The target is a conserved domain protein from Bacteroidales.

Target sequence: MMESDEIKSIQENLKDIQGVLSEIHGFMRDLKKDYSPVDESISLDSSMLAMLLNVSPTTVYRWRARNELPYTILSSGACAYRFDEVYVAVKCGRLRARGFNRIEALRTLSVYRDGIIRGCGFEAKEKDA

Starting nanobody, numbered sequentially along the chain: QVQLVESGGGLVQAGGSLRLSCAASGFTSDDLILHWYRQAPGKEREWVAAINYTGGVAHYADSVKGRFTISRDNAKNTVYLQMNSLKPEDTAVYYCNVEEVPYSGEIRNYWGQGTQVTVSA

The two are predicted to dock like this:
């Protein structure tokens, strides 16, 4: 049975849910602003990832085992990691380890991506041909 | 002691089904990924599927997607590979493999002895 106070409580909960959805939408929009099509095409192996994030191979494995780091497995059994998925995982704070420096990892990832973009000729699409 | 025991292999006609089991025990960590590999005569070992013990996220090789399902029974420490719509090219010895990270070190790999799957035309 719903009384006036229960209706108000439901309405407040719906408002809270709408607020959370708005924050998620804003986060996704900010990710789109930073998005480059080449980020989906950049693939890292486990050793390169460990080097770029400045973590041990054991840390990368543990992140995989705990489903904290997205990855794919090649027919050889080797792991591959899409740059865009790695970047999001680091940026959202999902990856944690002793001594892991999230801010420095994001900087290193950005430098790496920019170097690949310049080397492959991918530039901002809205300027200079 | 770490032990991996595969079972469930056998002979089946094309289009049939088998369920492989890997009973895994003796690990000191829950940070485990269990893999199934297969090796046909004269070919290199090929990765087939994997499942994380935490959260149960599954991965599949393209050659088996939609036909094979990997799953884990937490209560029995057993991982299953349900193989449907089997083809003669699925004929191989199937191995379970567990990657484990002990607290103090390097990733360790453990292999079972393998179970034969034969798919007749």
């Amino acid at each position: 049975m719903m009384e006036s106070d229960e209706i108000k409580s439901i309405q407040e909960n719906l408002k809270d849910i709408q607020g959370v959805l708005s924050e998620i939408h804003g986060f996704m929009r900010d990710l789109k602003k930073d998005y480059s099509p080449v980020d989906e095409s950049i693939s890292l192996d486990s050793s390169m990832l460990a080097m770029l994030l400045n973590v041990s191979p054991t840390t990368v494995y543990r992140w995989r085992a705990r489903n904290e780091l997205p990855y794919t497995i090649l027919s050889s059994g080797a792991c591959a990691y899409r740059f865009d998925e790695v970047y999001v995982a680091v940026k959202c704070g999902r990856l944690r380890a002793r001594g892991f420096n999230r801010i420095e990892a994001l900087r290193t990832l950005s430098v790496y991506r920019d170097g690949i973009i310049r080397g492959c000729g991918f530039e901002a699409k809205e300027k200079d041909a | 002691q770490v032990q991996l025991v595969e079972s469930g292999g056998g002979l089946v006609q094309a289009g049939g089904s088998l369920r492989l089991s890997c009973a895994a025990s003796g690990f000191t960590s829950d940070d485990l990924i269990l893999h199934w590999y297969r090796q046909a005569p004269g070919k290199e070992r090929e990765w087939v599927a994997a499942i994380n013990y935490t959260g149960g996220v599954a991965h599949y090789a393209d050659s088996v997607k939609g036909r094979f399902t990997i799953s884990r029974d937490n209560a029995k420490n057993t991982v299953y590979l349900q193989m449907n719509s089997l083809k003669p090219e699925d004929t191989a010895v199937y191995y379970c493999n567990v990657e484990e990270v002990p607290y103090s070190g390097e990733i360790r790999n453990y292999w079972g002895q393998g179970t034969q799957v034969t798919v007749s035309a």

All structures here were predicted, and effects on binding were computed from them rather than measured.

## Mutant 1: N52D, E100D

The nanobody's Asn52, in CDR2, hydrogen-bonded to the target's Asn67, Tyr71 and Arg64 backbone, while Glu100 in CDR3 only grazed target Tyr61. Changing both to aspartate made a far poorer predicted binder than the baseline, here the starting design. No reliable pose emerged. Aspartate lacks asparagine's hydrogen-bond donor, which may have mattered, though the two edits cannot be separated.

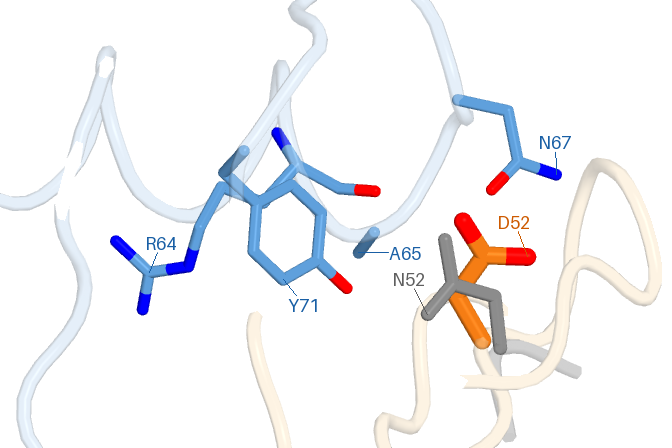
N52D overlaid on the baseline pose, with the old side chain gray, the new one orange, and target Arg64, Asn67 and Tyr71 blue. Each close-up shows one of several predicted models, with close polar atoms joined by dashes; the discussion ignores those that don't recur across predictions.

## Mutant 2: N52Y

This time only Asn52 changed, trading its hydrogen-bonding amide for tyrosine. The mutant was predicted to bind far more weakly and could not be placed confidently. A large ring probably could not fit where the amide had met the target.

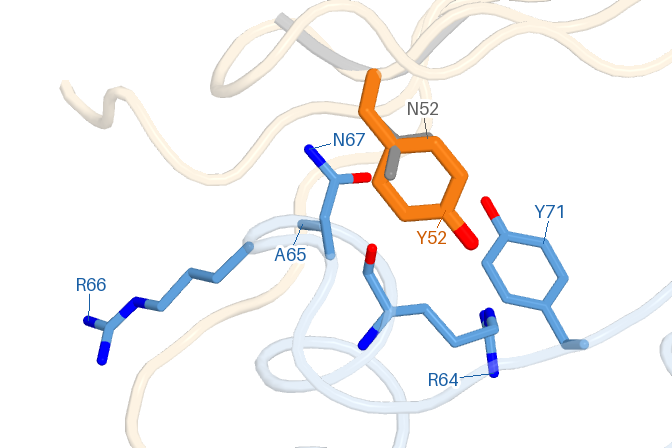
N52Y overlaid on the baseline pose, beside target Arg64, Asn67 and Tyr71.

## Mutant 3: L32I

Leu32 in CDR1 had no consistent contact with the target. Isoleucine there gave a better predicted binder, which became the baseline. It only brushed target Tyr61 and Ala65, too little to explain the gain; its branching near the backbone may have steadied the loop.

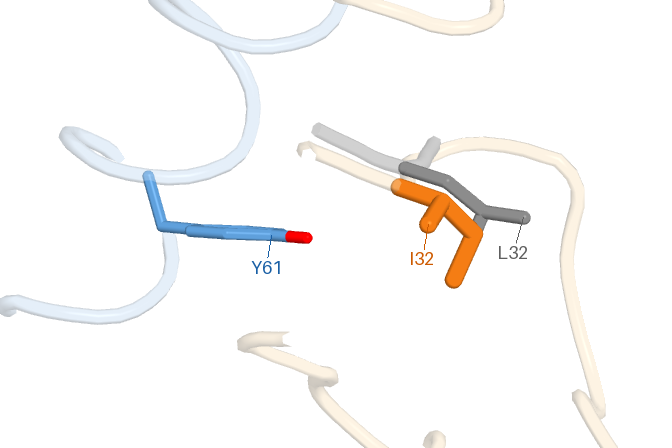
L32I near target Tyr61.

## Mutant 4: A50I, T54I, I107R

In CDR2, Ala50 grazed target Ile73, and Thr54 lay against Arg66 while its backbone bonded to Asn67. Ile107 in CDR3 rested on target Pro57 and Tyr61. With all three replaced, the nanobody was predicted to bind much more weakly. It had no dependable pose, but crowding at 50 or a charge on the nonpolar contact at 107 could have been responsible.

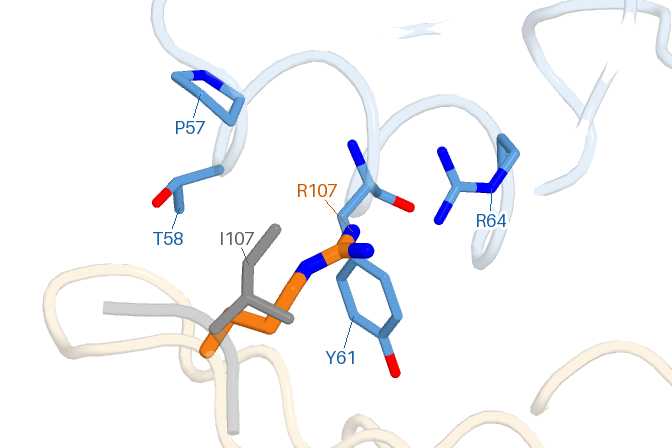
I107R overlaid on the baseline pose, near target Pro57 and Tyr61.

## Mutant 5: D31W, I33Y, G55Q

CDR1's Asp31 formed a salt bridge with target Arg66, and Ile33 nestled against Tyr61, Arg64 and Ala65; both bonded to Tyr61 through their backbones. Gly55 in CDR2 skimmed target Asn67. The mutant was a far poorer predicted binder, without a trustworthy pose. Removing the salt bridge and adding bulky rings were both plausible causes.

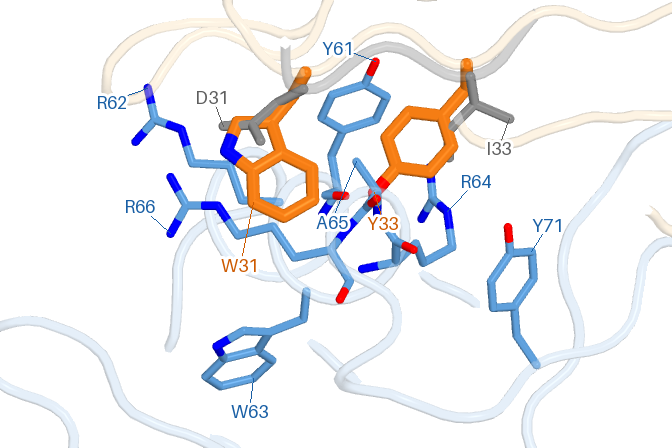
I33Y and D31W overlaid on the baseline pose, by target Tyr61, Arg64, Ala65 and Arg66.

## Mutant 6: D31F, A50G, E106D

These edits replaced Asp31, the partner of target Arg66, along with Ala50 beside target Ile73 and CDR3's Glu106, which had no lasting contact. Predicted binding was much weaker, and the pose was uncertain. Phenylalanine cannot form a salt bridge, making D31F a likely, though not isolated, cause.

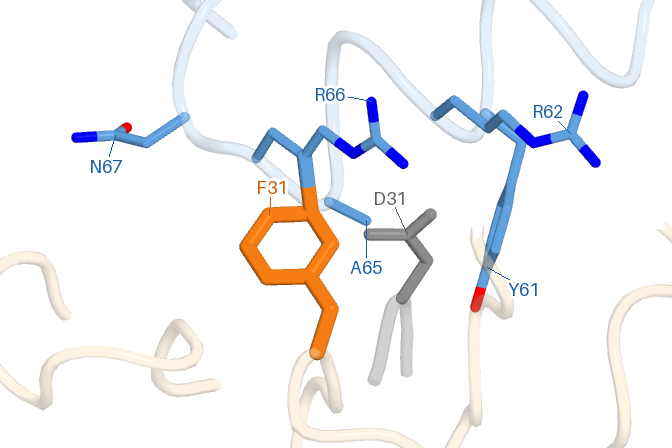
D31F near target Tyr61, Arg62 and Arg66.

## Mutant 7: N52Q

Glutamine kept the amide that Asn52 offered to target Arg64, Asn67 and Tyr71, but extended it by one carbon. The result was a far poorer predicted binder with no convincing pose. The site apparently needed the right reach as well as the right chemistry.

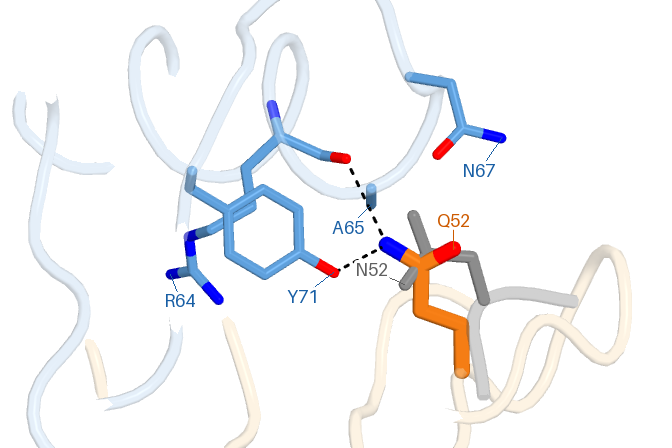
N52Q beside target Arg64, Asn67 and Tyr71.

## Mutant 8: V57L, G105S, I107Y

Val57 in CDR2 leaned on target Asn67. In CDR3, Gly105's backbone bonded to target Thr58, and Ile107 covered Pro57 and Tyr61. The mutant was predicted to bind more weakly. Leu57 kept its contact, but Ser105 lost the hydrogen bond and Tyr107 retained only Tyr61, so the CDR3 fit may have suffered.

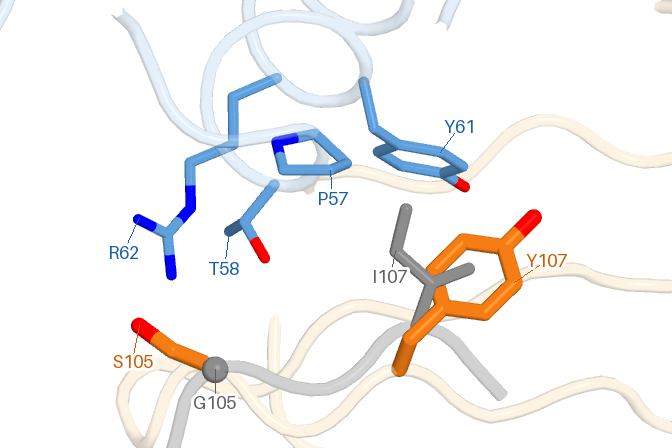
I107Y and G105S near target Pro57, Thr58 and Tyr61.

## Mutant 9: D31R, E100L

Arginine reversed the charge of Asp31, which had paired with target Arg66, and leucine replaced Glu100 at the edge of target Tyr61. This was a much poorer predicted binder, and its placement was unreliable. Repulsion from the target's Arg62 and Arg66 seemed likely, although E100L may have contributed.

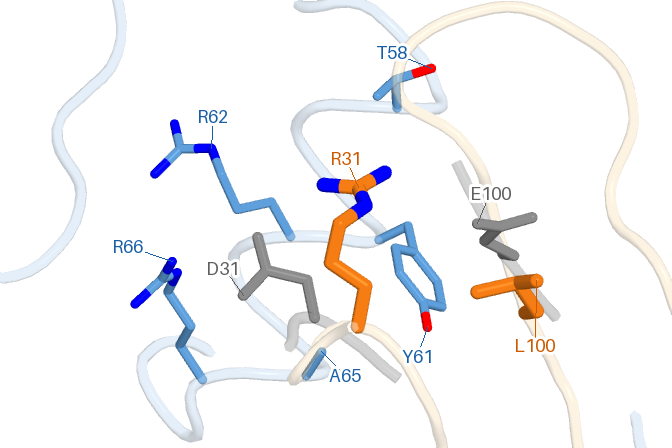
D31R and E100L near target Tyr61, Arg62 and Arg66.

## Mutant 10: I32H, N52D, E99A

Ile32 lightly touched target Tyr61 and Ala65, Asn52 held its hydrogen-bond network, and CDR3's Glu99 lay on target Tyr61 and formed a salt bridge with Arg64. Together, the edits made a poorer predicted binder.

His32 kept the light contacts, but Asp52 bonded only to target Asn67, and Ala99 stayed on Tyr61 without the salt bridge. The backbone bonds from the nanobody's Asp31 and Thr54 also disappeared. This thinning of polar contacts probably explained the decline. The surviving pose showed that N52D need not prevent docking in the model.

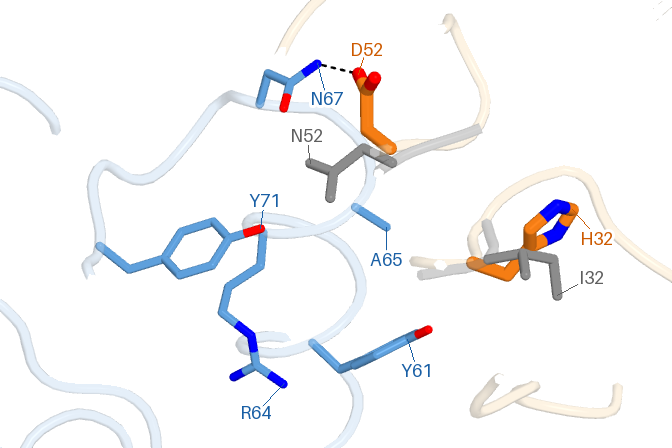
N52D and I32H near target Tyr61, Arg64, Asn67 and Tyr71.

## Mutant 11: T54V, P102L, G105S

Thr54 sat against target Arg66, CDR3's Pro102 grazed Arg62, and Gly105 bonded to Thr58. The mutant was predicted to bind far more weakly. Val54 kept the backbone bond to target Asn67 but lost the Arg66 packing, Leu102 still only grazed Arg62, and Ser105 again lost the Thr58 bond. Several small losses may have added up.

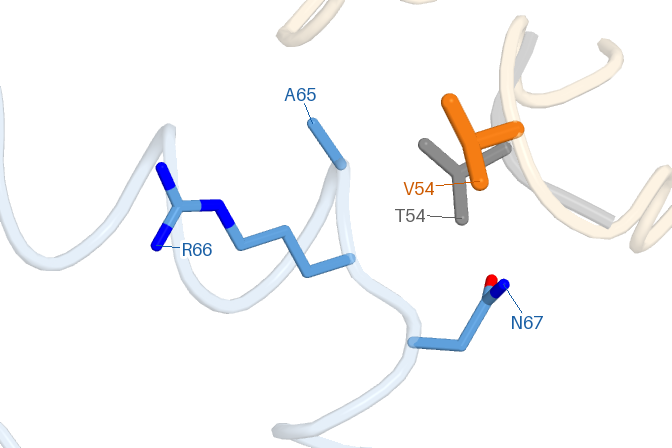
T54V beside target Arg66 and Asn67.

## Mutant 12: N52F, V57I

Both edited residues met target Asn67, Asn52 by hydrogen bonding and Val57 by packing. Their replacement produced a far poorer predicted binder whose pose was unresolved. Phenylalanine, bulky and without polar groups, was the likelier cause, given what tyrosine alone had done there.

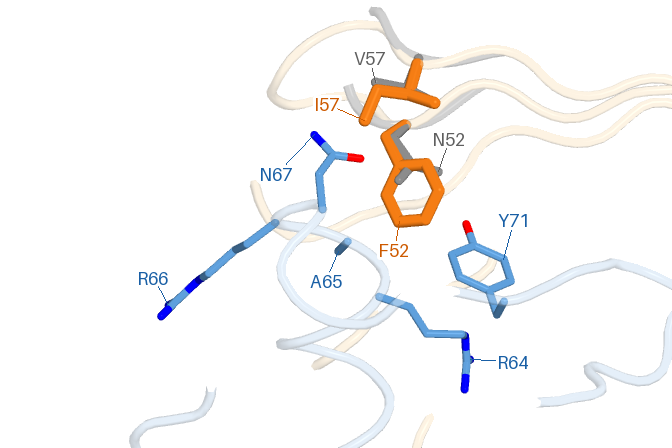
N52F and V57I overlaid on the baseline pose, near target Arg64, Asn67 and Tyr71.

## Mutant 13: T54I, I107L

Isoleucine replaced Thr54 against target Arg66, and leucine replaced Ile107 against target Pro57 and Tyr61. The pair was predicted to bind more tightly and became the baseline.

Ile54 kept both the Arg66 packing and the backbone bond to Asn67, while Leu107 rested on Tyr61 alone. Isoleucine, longer than valine, may have suited the arginine's hydrocarbon stem, but neither edit was tested separately. The result also suggested that mutant 4 had suffered from its other edits.

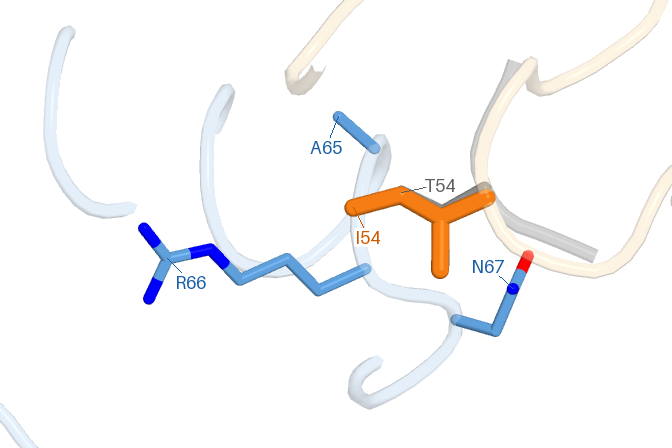
T54I beside target Arg66 and Asn67.

## Mutant 14: P102S, G105D

In CDR3, Pro102 skimmed target Arg62 and Gly105 made its backbone bond to Thr58. Predicted binding was about unchanged, so the baseline stayed. Ser102 had no consistent contact, while Asp105 exchanged the hydrogen bond for packing on Thr58 and a salt bridge to Arg62. Gains and losses may have cancelled.

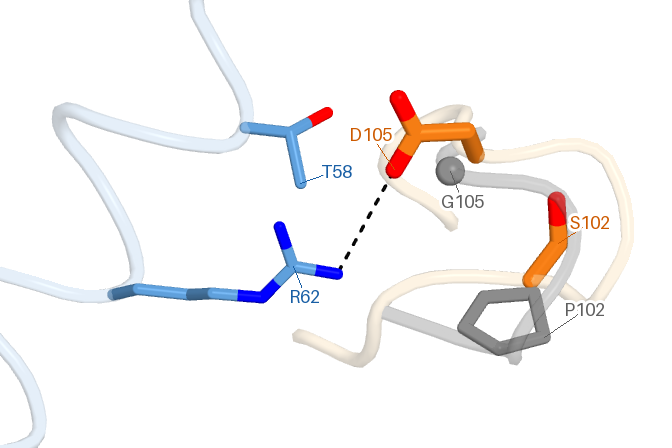
G105D and P102S near target Thr58 and Arg62.

## Mutant 15: G105D

Here aspartate alone replaced Gly105, the backbone partner of target Thr58. The mutant was predicted to bind about as tightly as the baseline and was not kept. Asp105 preserved the backbone bond but formed no salt bridge, so its side chain apparently added little.

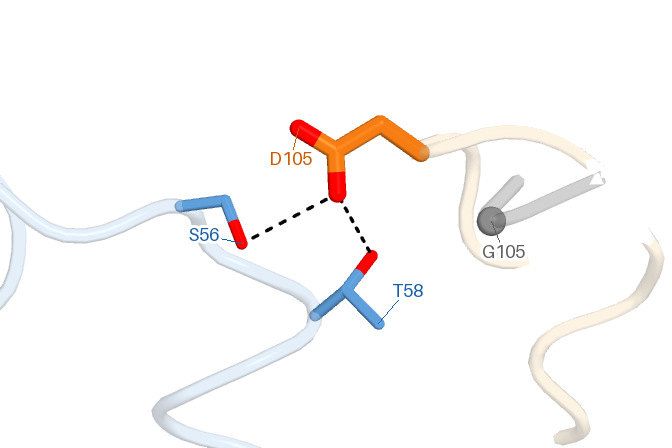
G105D near target Ser56 and Thr58.

## Mutant 16: P102F

Phenylalanine replaced Pro102, which had only a glancing contact with target Arg62. The mutant proved a far poorer predicted binder, lacking a credible pose. Since serine had been tolerated in mutant 14, added bulk seemed a likelier cause than the loss of proline, which would also fit leucine in mutant 11.

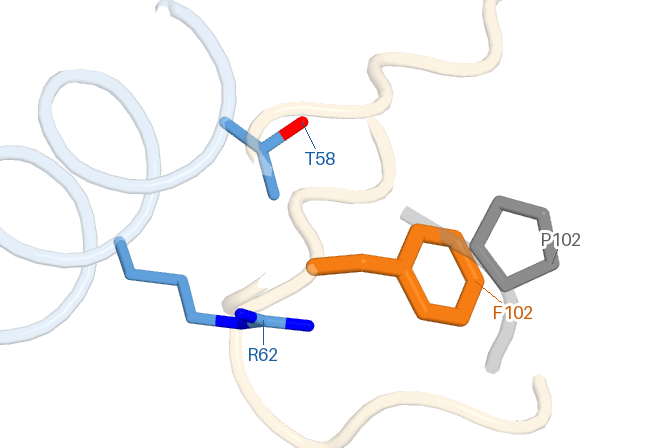
P102F overlaid on the baseline pose, near target Thr58 and Arg62.

## Mutant 17: A58T, V101P, G105D

Ala58 in CDR2 had no regular contact, CDR3's Val101 lay against target Thr58 and Tyr61, and Gly105 bonded to Thr58. This combination was a better predicted binder, and all three edits entered the baseline.

The nanobody's Thr58 stayed clear of the target, Pro101 settled on target Tyr61 and Arg62, and Asp105 only brushed target Pro57 and Thr58. Framework Trp47 lost its packing on target Ser75. Proline may have stiffened CDR3 in a useful shape, especially as G105D alone had been neutral, but its effect was not isolated.

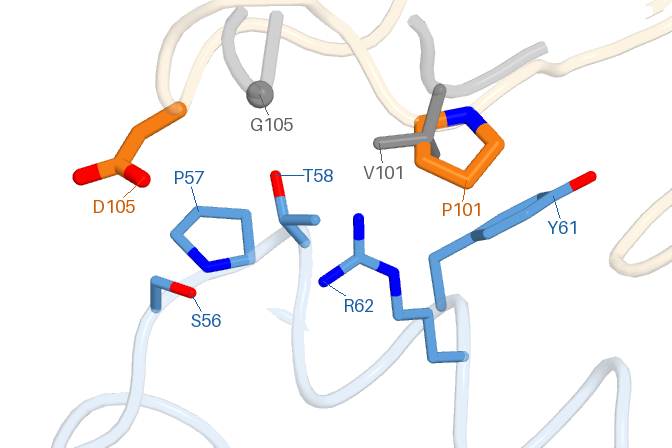
V101P and G105D near target Thr58, Tyr61 and Arg62.

## Mutant 18: N52G, D105Y

Glycine removed the Asn52 side chain that bonded to target Arg64, Asn67 and Tyr71, while tyrosine replaced Asp105 at the fringe of target Pro57 and Thr58. The mutant was predicted to bind much more weakly.

Gly52 merely grazed target Ala65, Tyr105 found no stable contact, and Ile54 lost its backbone bond to target Asn67. New packing of Pro102 on target Pro57 and Tyr61 apparently could not offset the lost CDR2 hydrogen bonds.

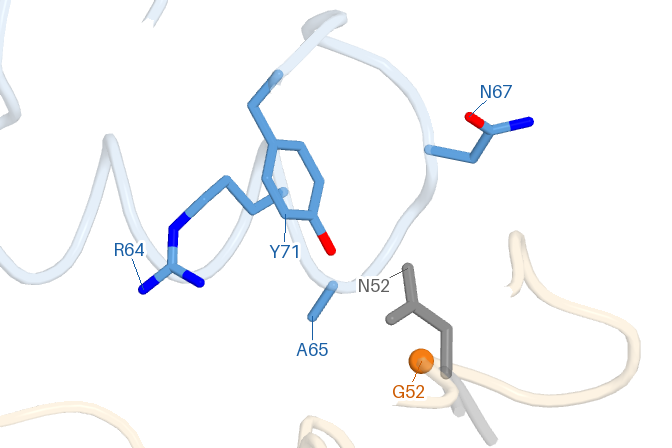
N52G beside target Arg64, Asn67 and Tyr71.

## The final design and what the target wants

Mutant 17 was the best design, carrying L32I, T54I, A58T, V101P, G105D and I107L. It was a far better predicted binder than the start, with a confidently modelled interface.

Final sequence: QVQLVESGGGLVQAGGSLRLSCAASGFTSDDIILHWYRQAPGKEREWVAAINYIGGVTHYADSVKGRFTISRDNAKNTVYLQMNSLKPEDTAVYYCNVEEPPYSDELRNYWGQGTQVTVSA

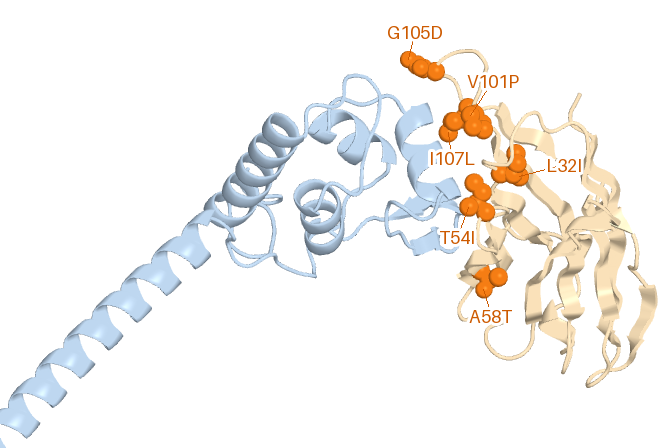
The final complex, with the target pale blue, the nanobody pale orange and side chains changed from the start as orange spheres.

The predictions favored asparagine at nanobody position 52, where a short amide reached the target's Arg64 backbone, Asn67 and Tyr71. Every mutant that replaced it was a poorer predicted binder. They also favored acids at 31 and 99, facing target Arg66 and Arg64, though these were changed only alongside other edits.

Around these polar anchors, the models preferred moderate-sized nonpolar side chains: Ile33, Pro101 and Leu107 on target Tyr61, Ile54 on Arg66, and Ile32 at the margin. Val57 rested on target Asn67, His59 on Tyr71 and Ile73, and framework Tyr37 and Trp47 on the strand around Ile73 and Gly77. Position 105 accepted glycine or aspartate.

The predictions argued against any change at 52 and bulk at 102 and, less certainly, against aromatic rings at 31 or 33, positive charge at 31 or 107, and serine at 105.